A tryptophan on a loop, flanked by leucine, proline and phenylalanine, marks this site on a bacterial pyruvate:ferredoxin oxidoreductase core domain-containing protein.

Target sequence: MQEGGLEKHNLVLQKKYARIESREQRWEGLFAKDAEVILVAYGTMSRIARSAIRRLRAKGRNVGLIRPITLWPFPRKIFERVKSVGSRVKFLVVEMSYGQMLEDVLLAVNGKFPVEFLGRAGGGIPGEDEIIEKVTKGY

The starting antibody Fv: VH: EVQLQQSGAELVRPGALVKLSCKASGFTNNNYIIHWVKQRPEQGLEWIGWIYPSEGSTIYDPRFRGKASITADTSSNTAYLQLSSLTSEDAAVYYCATLALNSDEAQSYWGQGTTLTVSA VL: DIQMTQSPSSLFASLGGKVTITCKASQDINKYLAWFQHKPGKGPRLLIHYASYLQPGIPSRFSGSGSGRDYSFSISNLEPEDIATYYCLQSNSSYTFGGGTKLEIK

Structure prediction before any mutation:
């Protein structure tokens, strides 16, 4: 057996395992199919986002949620499958981190929809009132 | 294909202010984040912060608050790093970059770097 | 605020040999760790993301592993083009580079 053959075999196995791991995407959707604005949030922020959505929908705003369950692999497929009313859907990423989920959403959306951000600016956690204000300021 | 083109070398005096630029091309739209990174010869790489030009949102490492100001001009696809009250500690090579690292299809593009010299 | 300790700060190695570089995080970074190669006059080049996933076009002689707080990076069958400084970068919370490892080959 030749050294080159063993190295090539190991490379194929490494790529196979990486591909398997990257295909396990899980998420939860709430009102996302009909939304004019889709919030993207997980963990603590998803609970706050759901509360904001209840208040926004009570006021007649068609707002949904995508909640990533797996953060790696990031559930890119849900963003490829998004249907909306016309061409006016936009995403609002809400996170306590430093834009890491914003980066994932930007890659997944690939310029097809507007993406807005509400995150940690100086240490605060976004609140439900801040989410509602961000959504309604869009005129 | 994505390219980040940075402005030329700068020689500045202590106490002065400098503004470095990073022009992005090859992106399909304004949906990208530009990071700034400082490199001193013996200190390695330090993350300064980022801007999302589409919205103007910024985040900074606490060590660079008050020193660095990141802005962008979406009409020219250019991000800027402004450094104030310059000292010898600010002499470095500064890079702009994308750092989309947490995706299973991670991507990272870097400018060529801008050398900043601070001389009395 | 996550600190990254990269070791060693410098290495000398022979052509065809193998080197290993480590990065230790001050807290769990959930495999959100990348490895970069940096050569003078150029921007860093991403080699590995999520601790162990090679970027397209990167030779299999580069490898990474680890979880939690402890990560390692190896180059086997060293070639002259591997002369560079190598950095880890955590992206679990904010962005923190390791101190770097300068690799020289004799």
């Amino acid at each position: 057996m030749q050294e080159g053959g063993l190295e090539k075999h190991n490379l194929v196995l490494q790529k196979k395992y990486a591909r398997i791991e990257s295909r396990e995407q899980r998420w939860e959707g709430l009102f996302a199919k009909d939304a004019e604005v889709i919030l993207v949030a997980y963990g603590t922020m998803s609970r706050i986002a759901r509360s904001a959505i209840r208040r926004l929908r009570a006021k007649g705003r068609n707002v949904g949620l995508i909640r990533p369950i797996t953060l790696w692999p990031f559930p890119r497929k849900i963003f490829e499958r998004v249907k909306s009313v016309g061409s006016r859907v936009k995403f609002l990423v809400v996170e306590m981190s430093y834009g890491q989920m914003l980066e994932d959403v930007l890659l997944a959306v690939n310029g097809k929809f507007p993406v807005e951000f509400l995150g940690r600016a100086g240490g605060g956690i976004p609140g439900e009132d801040e989410i509602i204000e961000k959504v309604t300021k869009g005129y | 294909e994505v390219q980040l083109q940075q402005s030329g070398a700068e020689l500045v005096r202590p106490g002065a202010l400098v503004k470095l630029s990073c022009k992005a091309s090859g992106f399909t739209n304004n949906n990208y984040i530009i990071h700034w990174v400082k490199q001193r010869p013996e200190q390695g790489l330090e993350w300064i912060g980022w801007i999302y030009p589409s919205e103007g949102s910024t985040i900074y490492d606490p060590r660079f608050r008050g020193k660095a100001s990141i802005t962008a001009d979406t009409s020219s696809n250019t991000a800027y790093l402004q450094l104030s009250s310059l000292t010898s500690e600010d002499a470095a090579v500064y890079y702009c970059a994308t750092l989309a690292l947490n995706s299973d299809e991670a991507q990272s593009y870097w400018g060529q770097g801008t050398t900043l010299t601070v001389s009395a | 605020d996550i600190q990254m300790t990269q070791s060693p700060s410098s290495l000398f190695a022979s052509l065809g040999g193998k080197v290993t570089i480590t990065c230790k995080a001050s807290q769990d970074i959930n495999k959100y760790l990348a490895w970069f190669q940096h050569k003078p006059g150029k921007g860093p080049r991403l080699l590995i993301h999520y601790a162990s996933y090679l970027q397209p076009g990167i030779p299999s002689r580069f490898s990474g592993s680890g979880s939690g707080r402890d990560y390692s990076f190896s180059i086997s069958n060293l070639e002259p083009e591997d002369i560079a400084t190598y950095y880890c970068l955590q992206s679990n919370s904010s962005y923190t580079f390791g101190g770097g490892t300068k690799l020289e080959i004799k």

Residues are numbered sequentially along each chain. That tryptophan, target W72, meets both antibody chains, while the heavy chain also covers a helix bearing target L102, E103 and L106. All structures and binding changes here come from a computer model's assessment of predicted interfaces, not from measurement. Each variant is built on and compared with the incumbent, the best design so far.

## Heavy-chain 33

What does heavy-chain I33D do? It is predicted to be very harmful and is dropped. In CDR-H1, I33 rests against target L102, E103 and L106. The variant cannot be placed reliably, so its contacts are unknown, but an acid probably suits neither the leucines nor the glutamate.

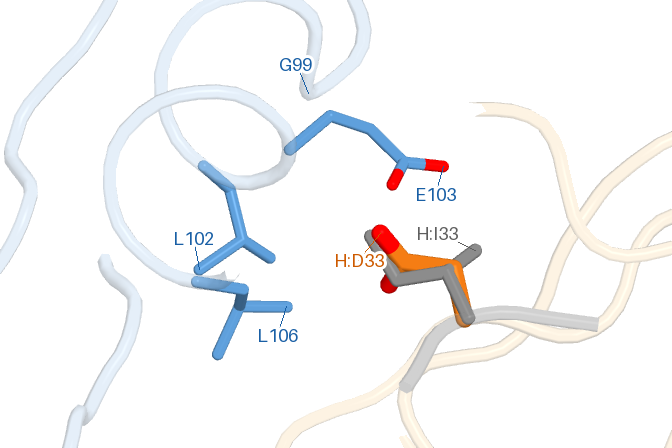
Heavy-chain I33D laid onto the earlier pose near target L102, E103 and L106, with the old side chain gray, the new orange and the target blue. Here and below, any dashes link polar atoms that lie close in one sampled model; the text follows the consensus of the predictions, so the two can differ.

## Both CDR3 loops

How do heavy-chain L99F/N102Q and light-chain S93A fare? They are predicted to bind worse, so the incumbent stays. Heavy-chain Q102 settles against target Q100, while the other two positions still only graze the target. Heavy-chain I59 leaves target F117, but the contacts single out no cause.

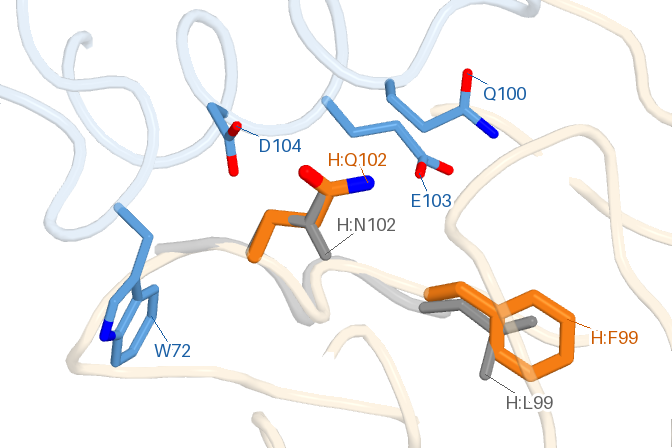
Heavy-chain N102Q/L99F with target W72, Q100, E103 and D104.

## Light-chain 94

What follows from light-chain S94G? It is expected to help and becomes the incumbent. This CDR-L3 position gives up its packing against target Y98 but keeps its backbone hydrogen bond to target Q100, and light-chain Y95 gains a hydrogen bond to the same glutamine. Glycine may give the loop room to settle.

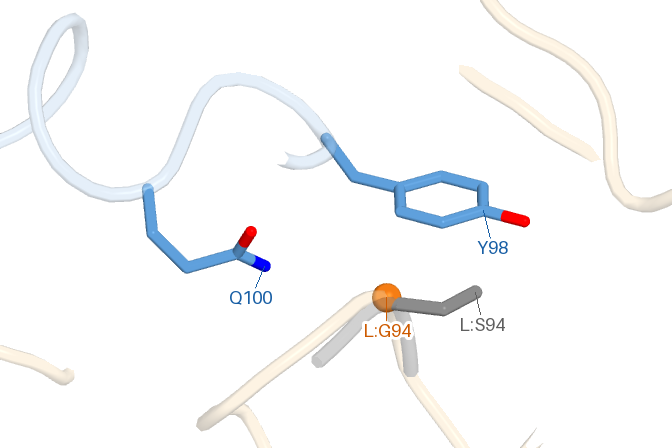
Light-chain S94G with target Y98 and Q100.

## Heavy-chain 29 and 99, light-chain 53

What about heavy-chain N29Y/L99F with light-chain Y53K? The set is computed to be unfavorable and is discarded. Heavy-chain Y29 extends the asparagine's contact with target G111 along the loop to P114, and heavy-chain F99 still only brushes target E103. Light-chain K53 stays against target W72, though losing an aromatic partner for that ring may offset the wider coverage.

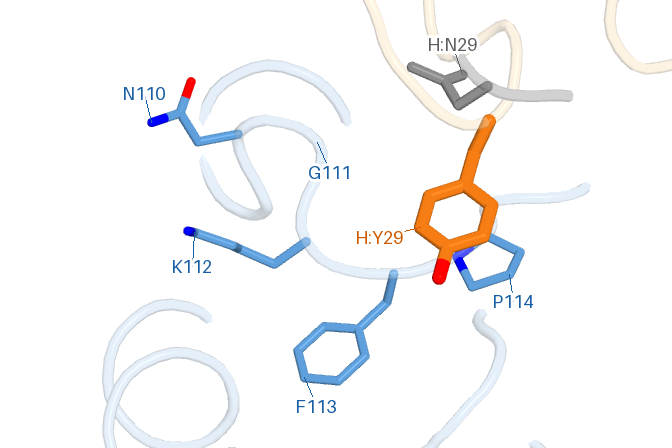
Heavy-chain N29Y with target N110 through P114.

## Heavy-chain 59 and 104, light-chain 93

Where do heavy-chain I59L/D104Y and light-chain S93T lead? They are inferior by the score and are not kept. Heavy-chain Y104 stays on target W72 and reaches Y17 and E21, hydrogen-bonding to the Y17 backbone, but forfeits the aspartate's salt bridge to target R76. Heavy-chain L59 keeps the isoleucine's partners, and light-chain T93 remains marginal. No one swap can be blamed.

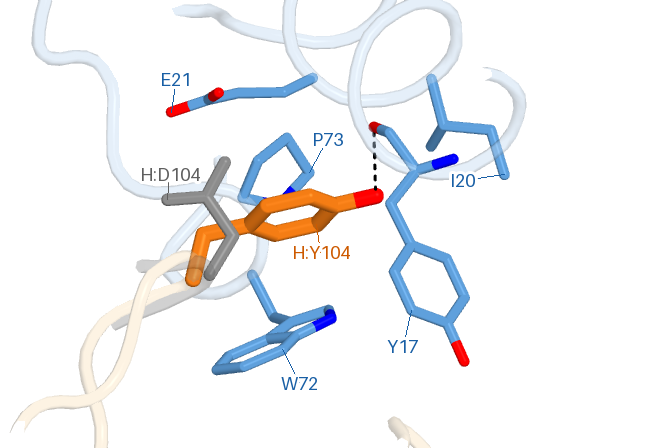
Heavy-chain D104Y near target Y17, E21 and W72, with the old binder laid onto the new pose.

## Heavy-chain 102 and 104

What happens with heavy-chain N102L/D104P? The pair is predicted to bind better and is carried forward. Where asparagine only skimmed the surface, leucine nestles among target L71, F74, M101 and D104, and its backbone hydrogen-bonds to F74 and D104. Proline trades the salt bridge to target R76 for contact with Y17, I20, E21 and P73, while keeping W72. Burying nonpolar surface and stiffening CDR-H3 plausibly explain the pair's gain.

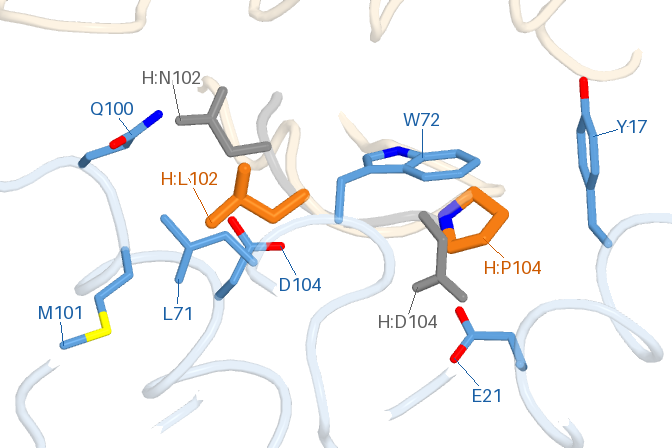
Heavy-chain N102L/D104P near target Y17, L71, W72 and M101, with the old binder laid onto the new pose.

## Heavy-chain 57, light-chain 91

How does heavy-chain S57Q combine with light-chain S91T? Together they are predicted to be harmless but no help, and the incumbent holds. Heavy-chain Q57 lies against target F117 and bonds to its backbone, while heavy-chain E55 loses that same bond and its salt bridge to target K134. Light-chain 91 loses its backbone hydrogen bond to target Q100.

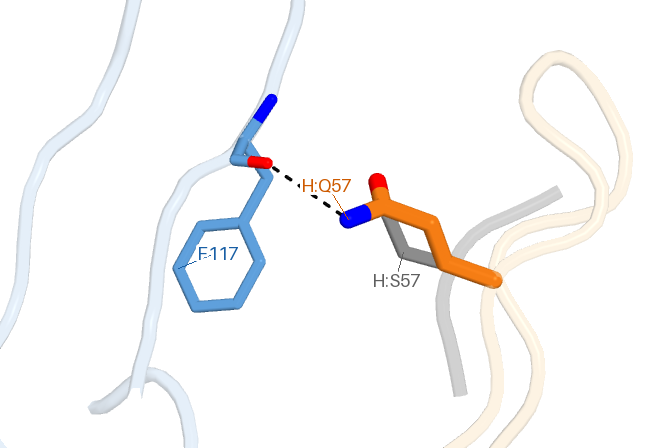
Heavy-chain S57Q with target F117.

## Heavy-chain 31 and 107, light-chain 91

And heavy-chain N31Q/Q107R with light-chain S91T? This variant is computed to be favorable and takes over as incumbent. Heavy-chain Q31, longer than the loosely touching asparagine, hydrogen-bonds to the backbone of target G111 and F113. Heavy-chain R107 meets target L107, where glutamine had no steady contact, and light-chain T91 keeps the backbone bond to target Q100. Extra reach may matter, but the credit belongs to the set.

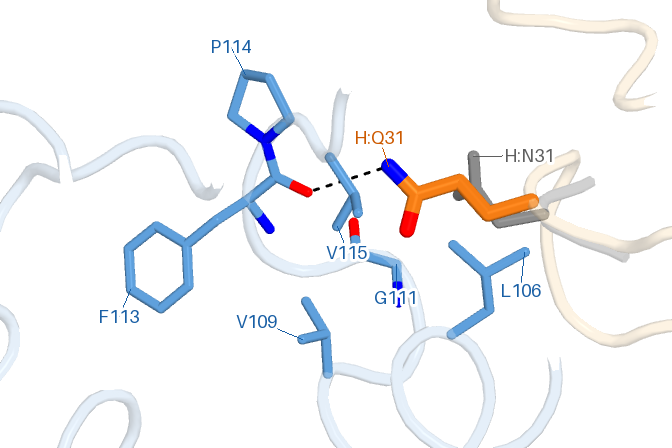
Heavy-chain N31Q with target L106, G111 and F113.

## The CDR-H3 tip

What comes of heavy-chain L102H/P104G? The swaps are expected to hurt and are set aside. Histidine contacts target Q100 and D104 but loses the leucine's hold on L71, F74 and M101, along with its backbone bonds. Glycine merely grazes target E21 and W72. A more polar, more flexible tip probably fills this surface poorly.

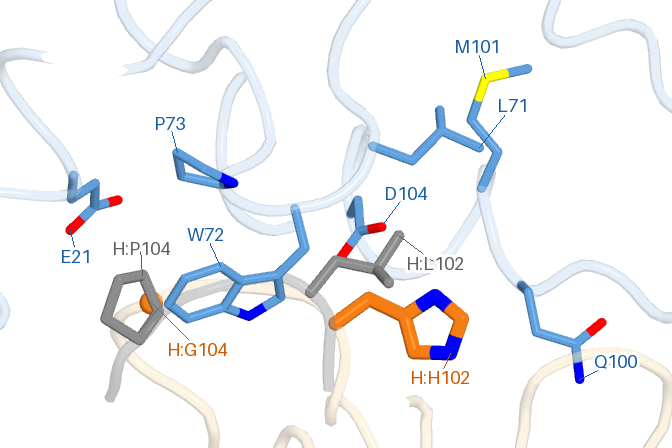
Heavy-chain L102H/P104G with target E21, L71, W72, P73 and M101.

## Heavy-chain 100 and 103

What is the effect of heavy-chain A100E/S103N? The variant is predicted to bind far worse and is rejected. Glutamate replaces an alanine lying near target E103 and D104, where like charges may repel. Asparagine loses the serine's backbone hydrogen bond to target W72. Heavy-chain L102 also slips off target F74 and M101, suggesting a disturbed loop.

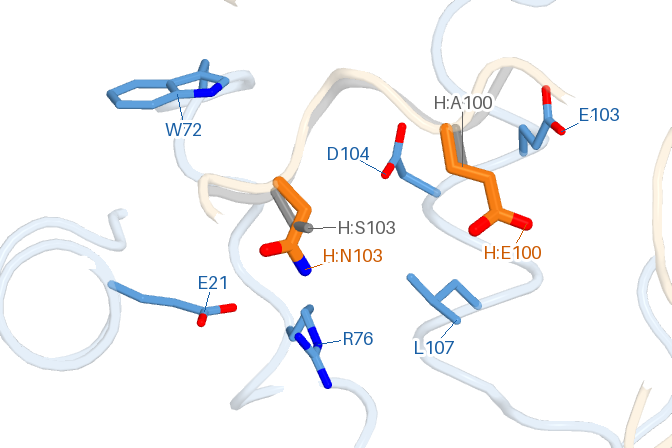
Heavy-chain S103N/A100E with target W72, R76, E103 and D104.

## Heavy-chain 33 and 100, light-chain 93

How do heavy-chain I33Y/A100R and light-chain S93H compare? They are computed to be strongly unfavorable, and the incumbent remains. Heavy-chain Y33 hydrogen-bonds to target E103 but leaves target L102, while heavy-chain H35 and L99 lose their bonds to E103. Heavy-chain R100 presses against target E103 and L107, and light-chain H93 against S97 and Y98. The added bulk may crowd out existing interactions.

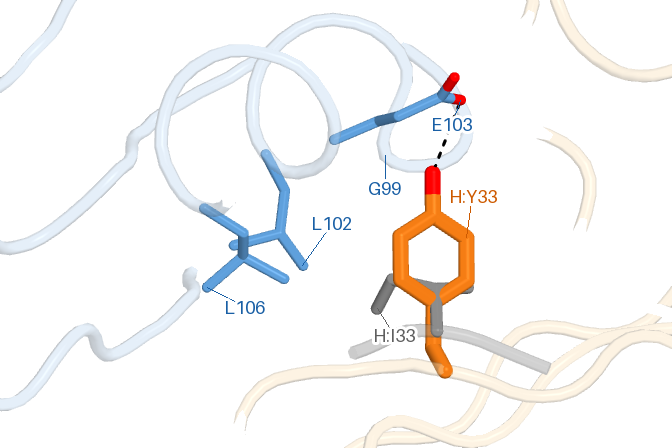
Heavy-chain I33Y with target L102, E103 and L106.

## Light-chain 53, 54 and 92

What do light-chain Y53F/L54I/N92V bring? Predicted binding is about the same, so they are not adopted. Light-chain F53 keeps target Y17 and W72 and adds I20, while light-chain I54 keeps target L13 but loses its packing with H9. Light-chain V92 remains peripheral. Modest gains and losses seem to cancel.

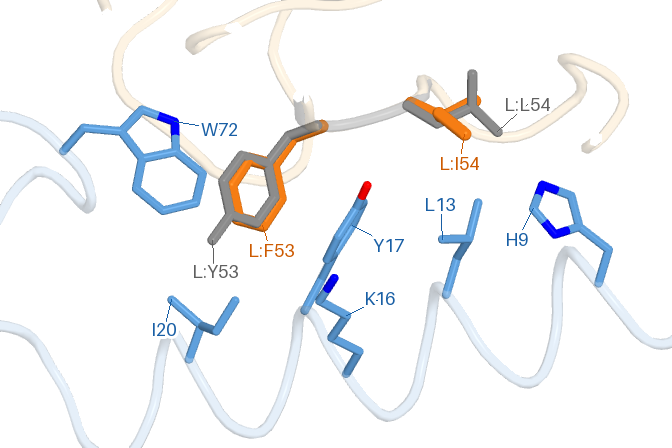
Light-chain Y53F/L54I with target H9, L13, Y17, I20 and W72.

## Heavy-chain 102, light-chain 94

What results from heavy-chain L102Y with light-chain G94I? The pair is far inferior by the score and is abandoned. Tyrosine preserves the leucine's backbone bonds but no longer fits against target F74 and M101, and heavy-chain P104 leaves target I20. Isoleucine gains contact with target Y98 and a backbone bond to Q100. Either side chain may be too large for its place.

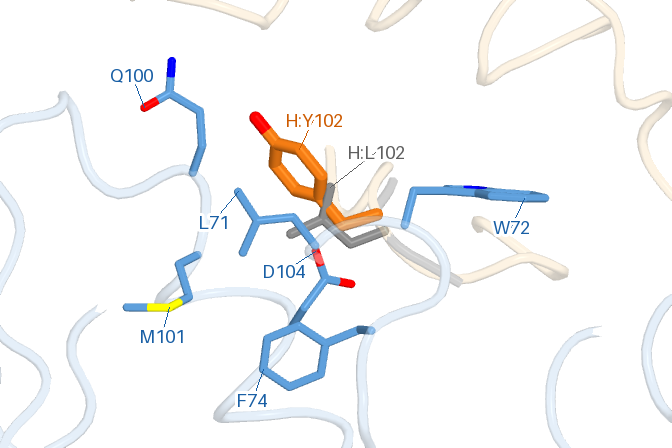
Heavy-chain L102Y with target L71, F74, Q100 and M101.

## Heavy-chain 54 and 57

How does heavy-chain S54A/S57Q turn out? It is computed to be roughly neutral, leaving the incumbent in place. Heavy-chain 54 has no steady contact with either side chain. Heavy-chain Q57 again takes the backbone bond to target F117 from heavy-chain E55, whose salt bridge to target K134 disappears.

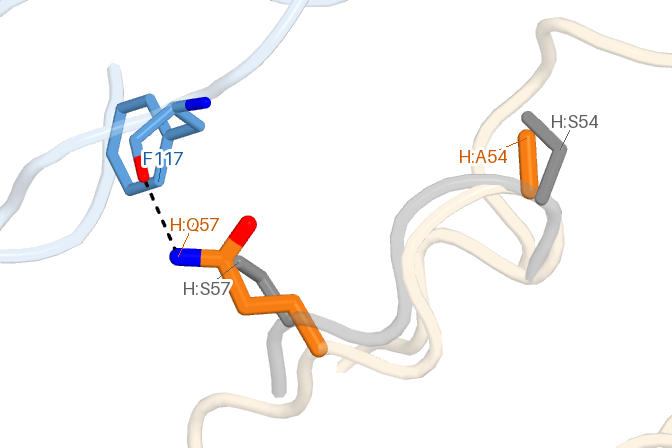
Heavy-chain S57Q/S54A with target F117.

## Heavy-chain 57

What does heavy-chain S57Q do alone? It is expected neither to help nor to hurt, and is not retained. Glutamine engages target F117 more closely than serine, but heavy-chain E55 and I59 lose their hold on that residue, and the salt bridge to target K134 goes too. The swap apparently exchanges contacts for others of similar worth.

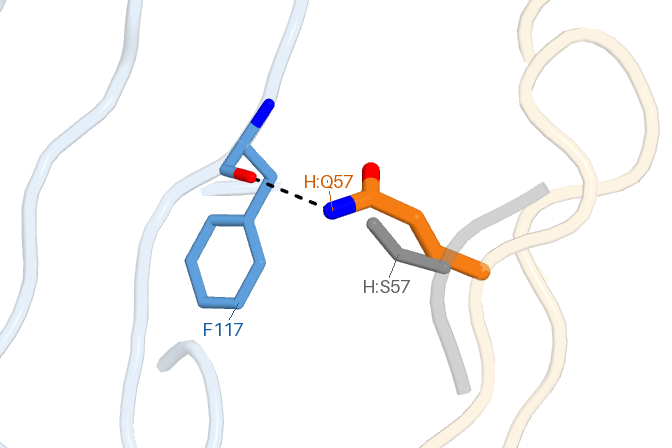
Heavy-chain S57Q with target F117.

## What the target wants

The best design carries heavy-chain N31Q/N102L/D104P/Q107R and light-chain S91T/S94G. It is predicted to bind far better than the start, with a confidently modelled interface.

Final sequence: VH: EVQLQQSGAELVRPGALVKLSCKASGFTNNQYIIHWVKQRPEQGLEWIGWIYPSEGSTIYDPRFRGKASITADTSSNTAYLQLSSLTSEDAAVYYCATLALLSPEARSYWGQGTTLTVSA VL: DIQMTQSPSSLFASLGGKVTITCKASQDINKYLAWFQHKPGKGPRLLIHYASYLQPGIPSRFSGSGSGRDYSFSISNLEPEDIATYYCLQTNSGYTFGGGTKLEIK

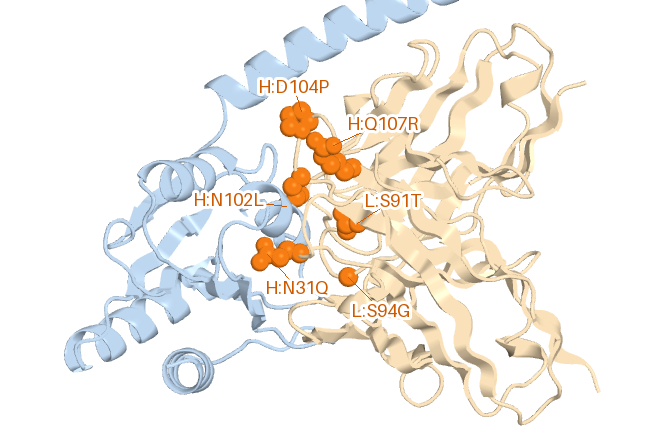
The final complex, with the target pale blue, the binder pale orange and the changed side chains as orange spheres.

The predictions favor a compact, nonpolar CDR-H3 tip: leucine at heavy-chain 102 against target L71, F74 and M101, paired with proline at 104 against target Y17, I20 and W72. They favor keeping light-chain Y50 and an aromatic at 53 beside W72, and glycine at light-chain 94 near target Y98.

On the central helix, the favored design keeps heavy-chain I33 against the target's leucines and heavy-chain H35 bonded to target E103. At the edges, heavy-chain Q31 and E55 bond to exposed target backbone, and heavy-chain R107 reaches target L107.

The predictions argue against aspartate at heavy-chain 33 and, from combined swaps only, against larger side chains at heavy-chain 33, 99, 100 and 103 or rings at 102. A new contact is not expected to pay when it displaces one the binder already has.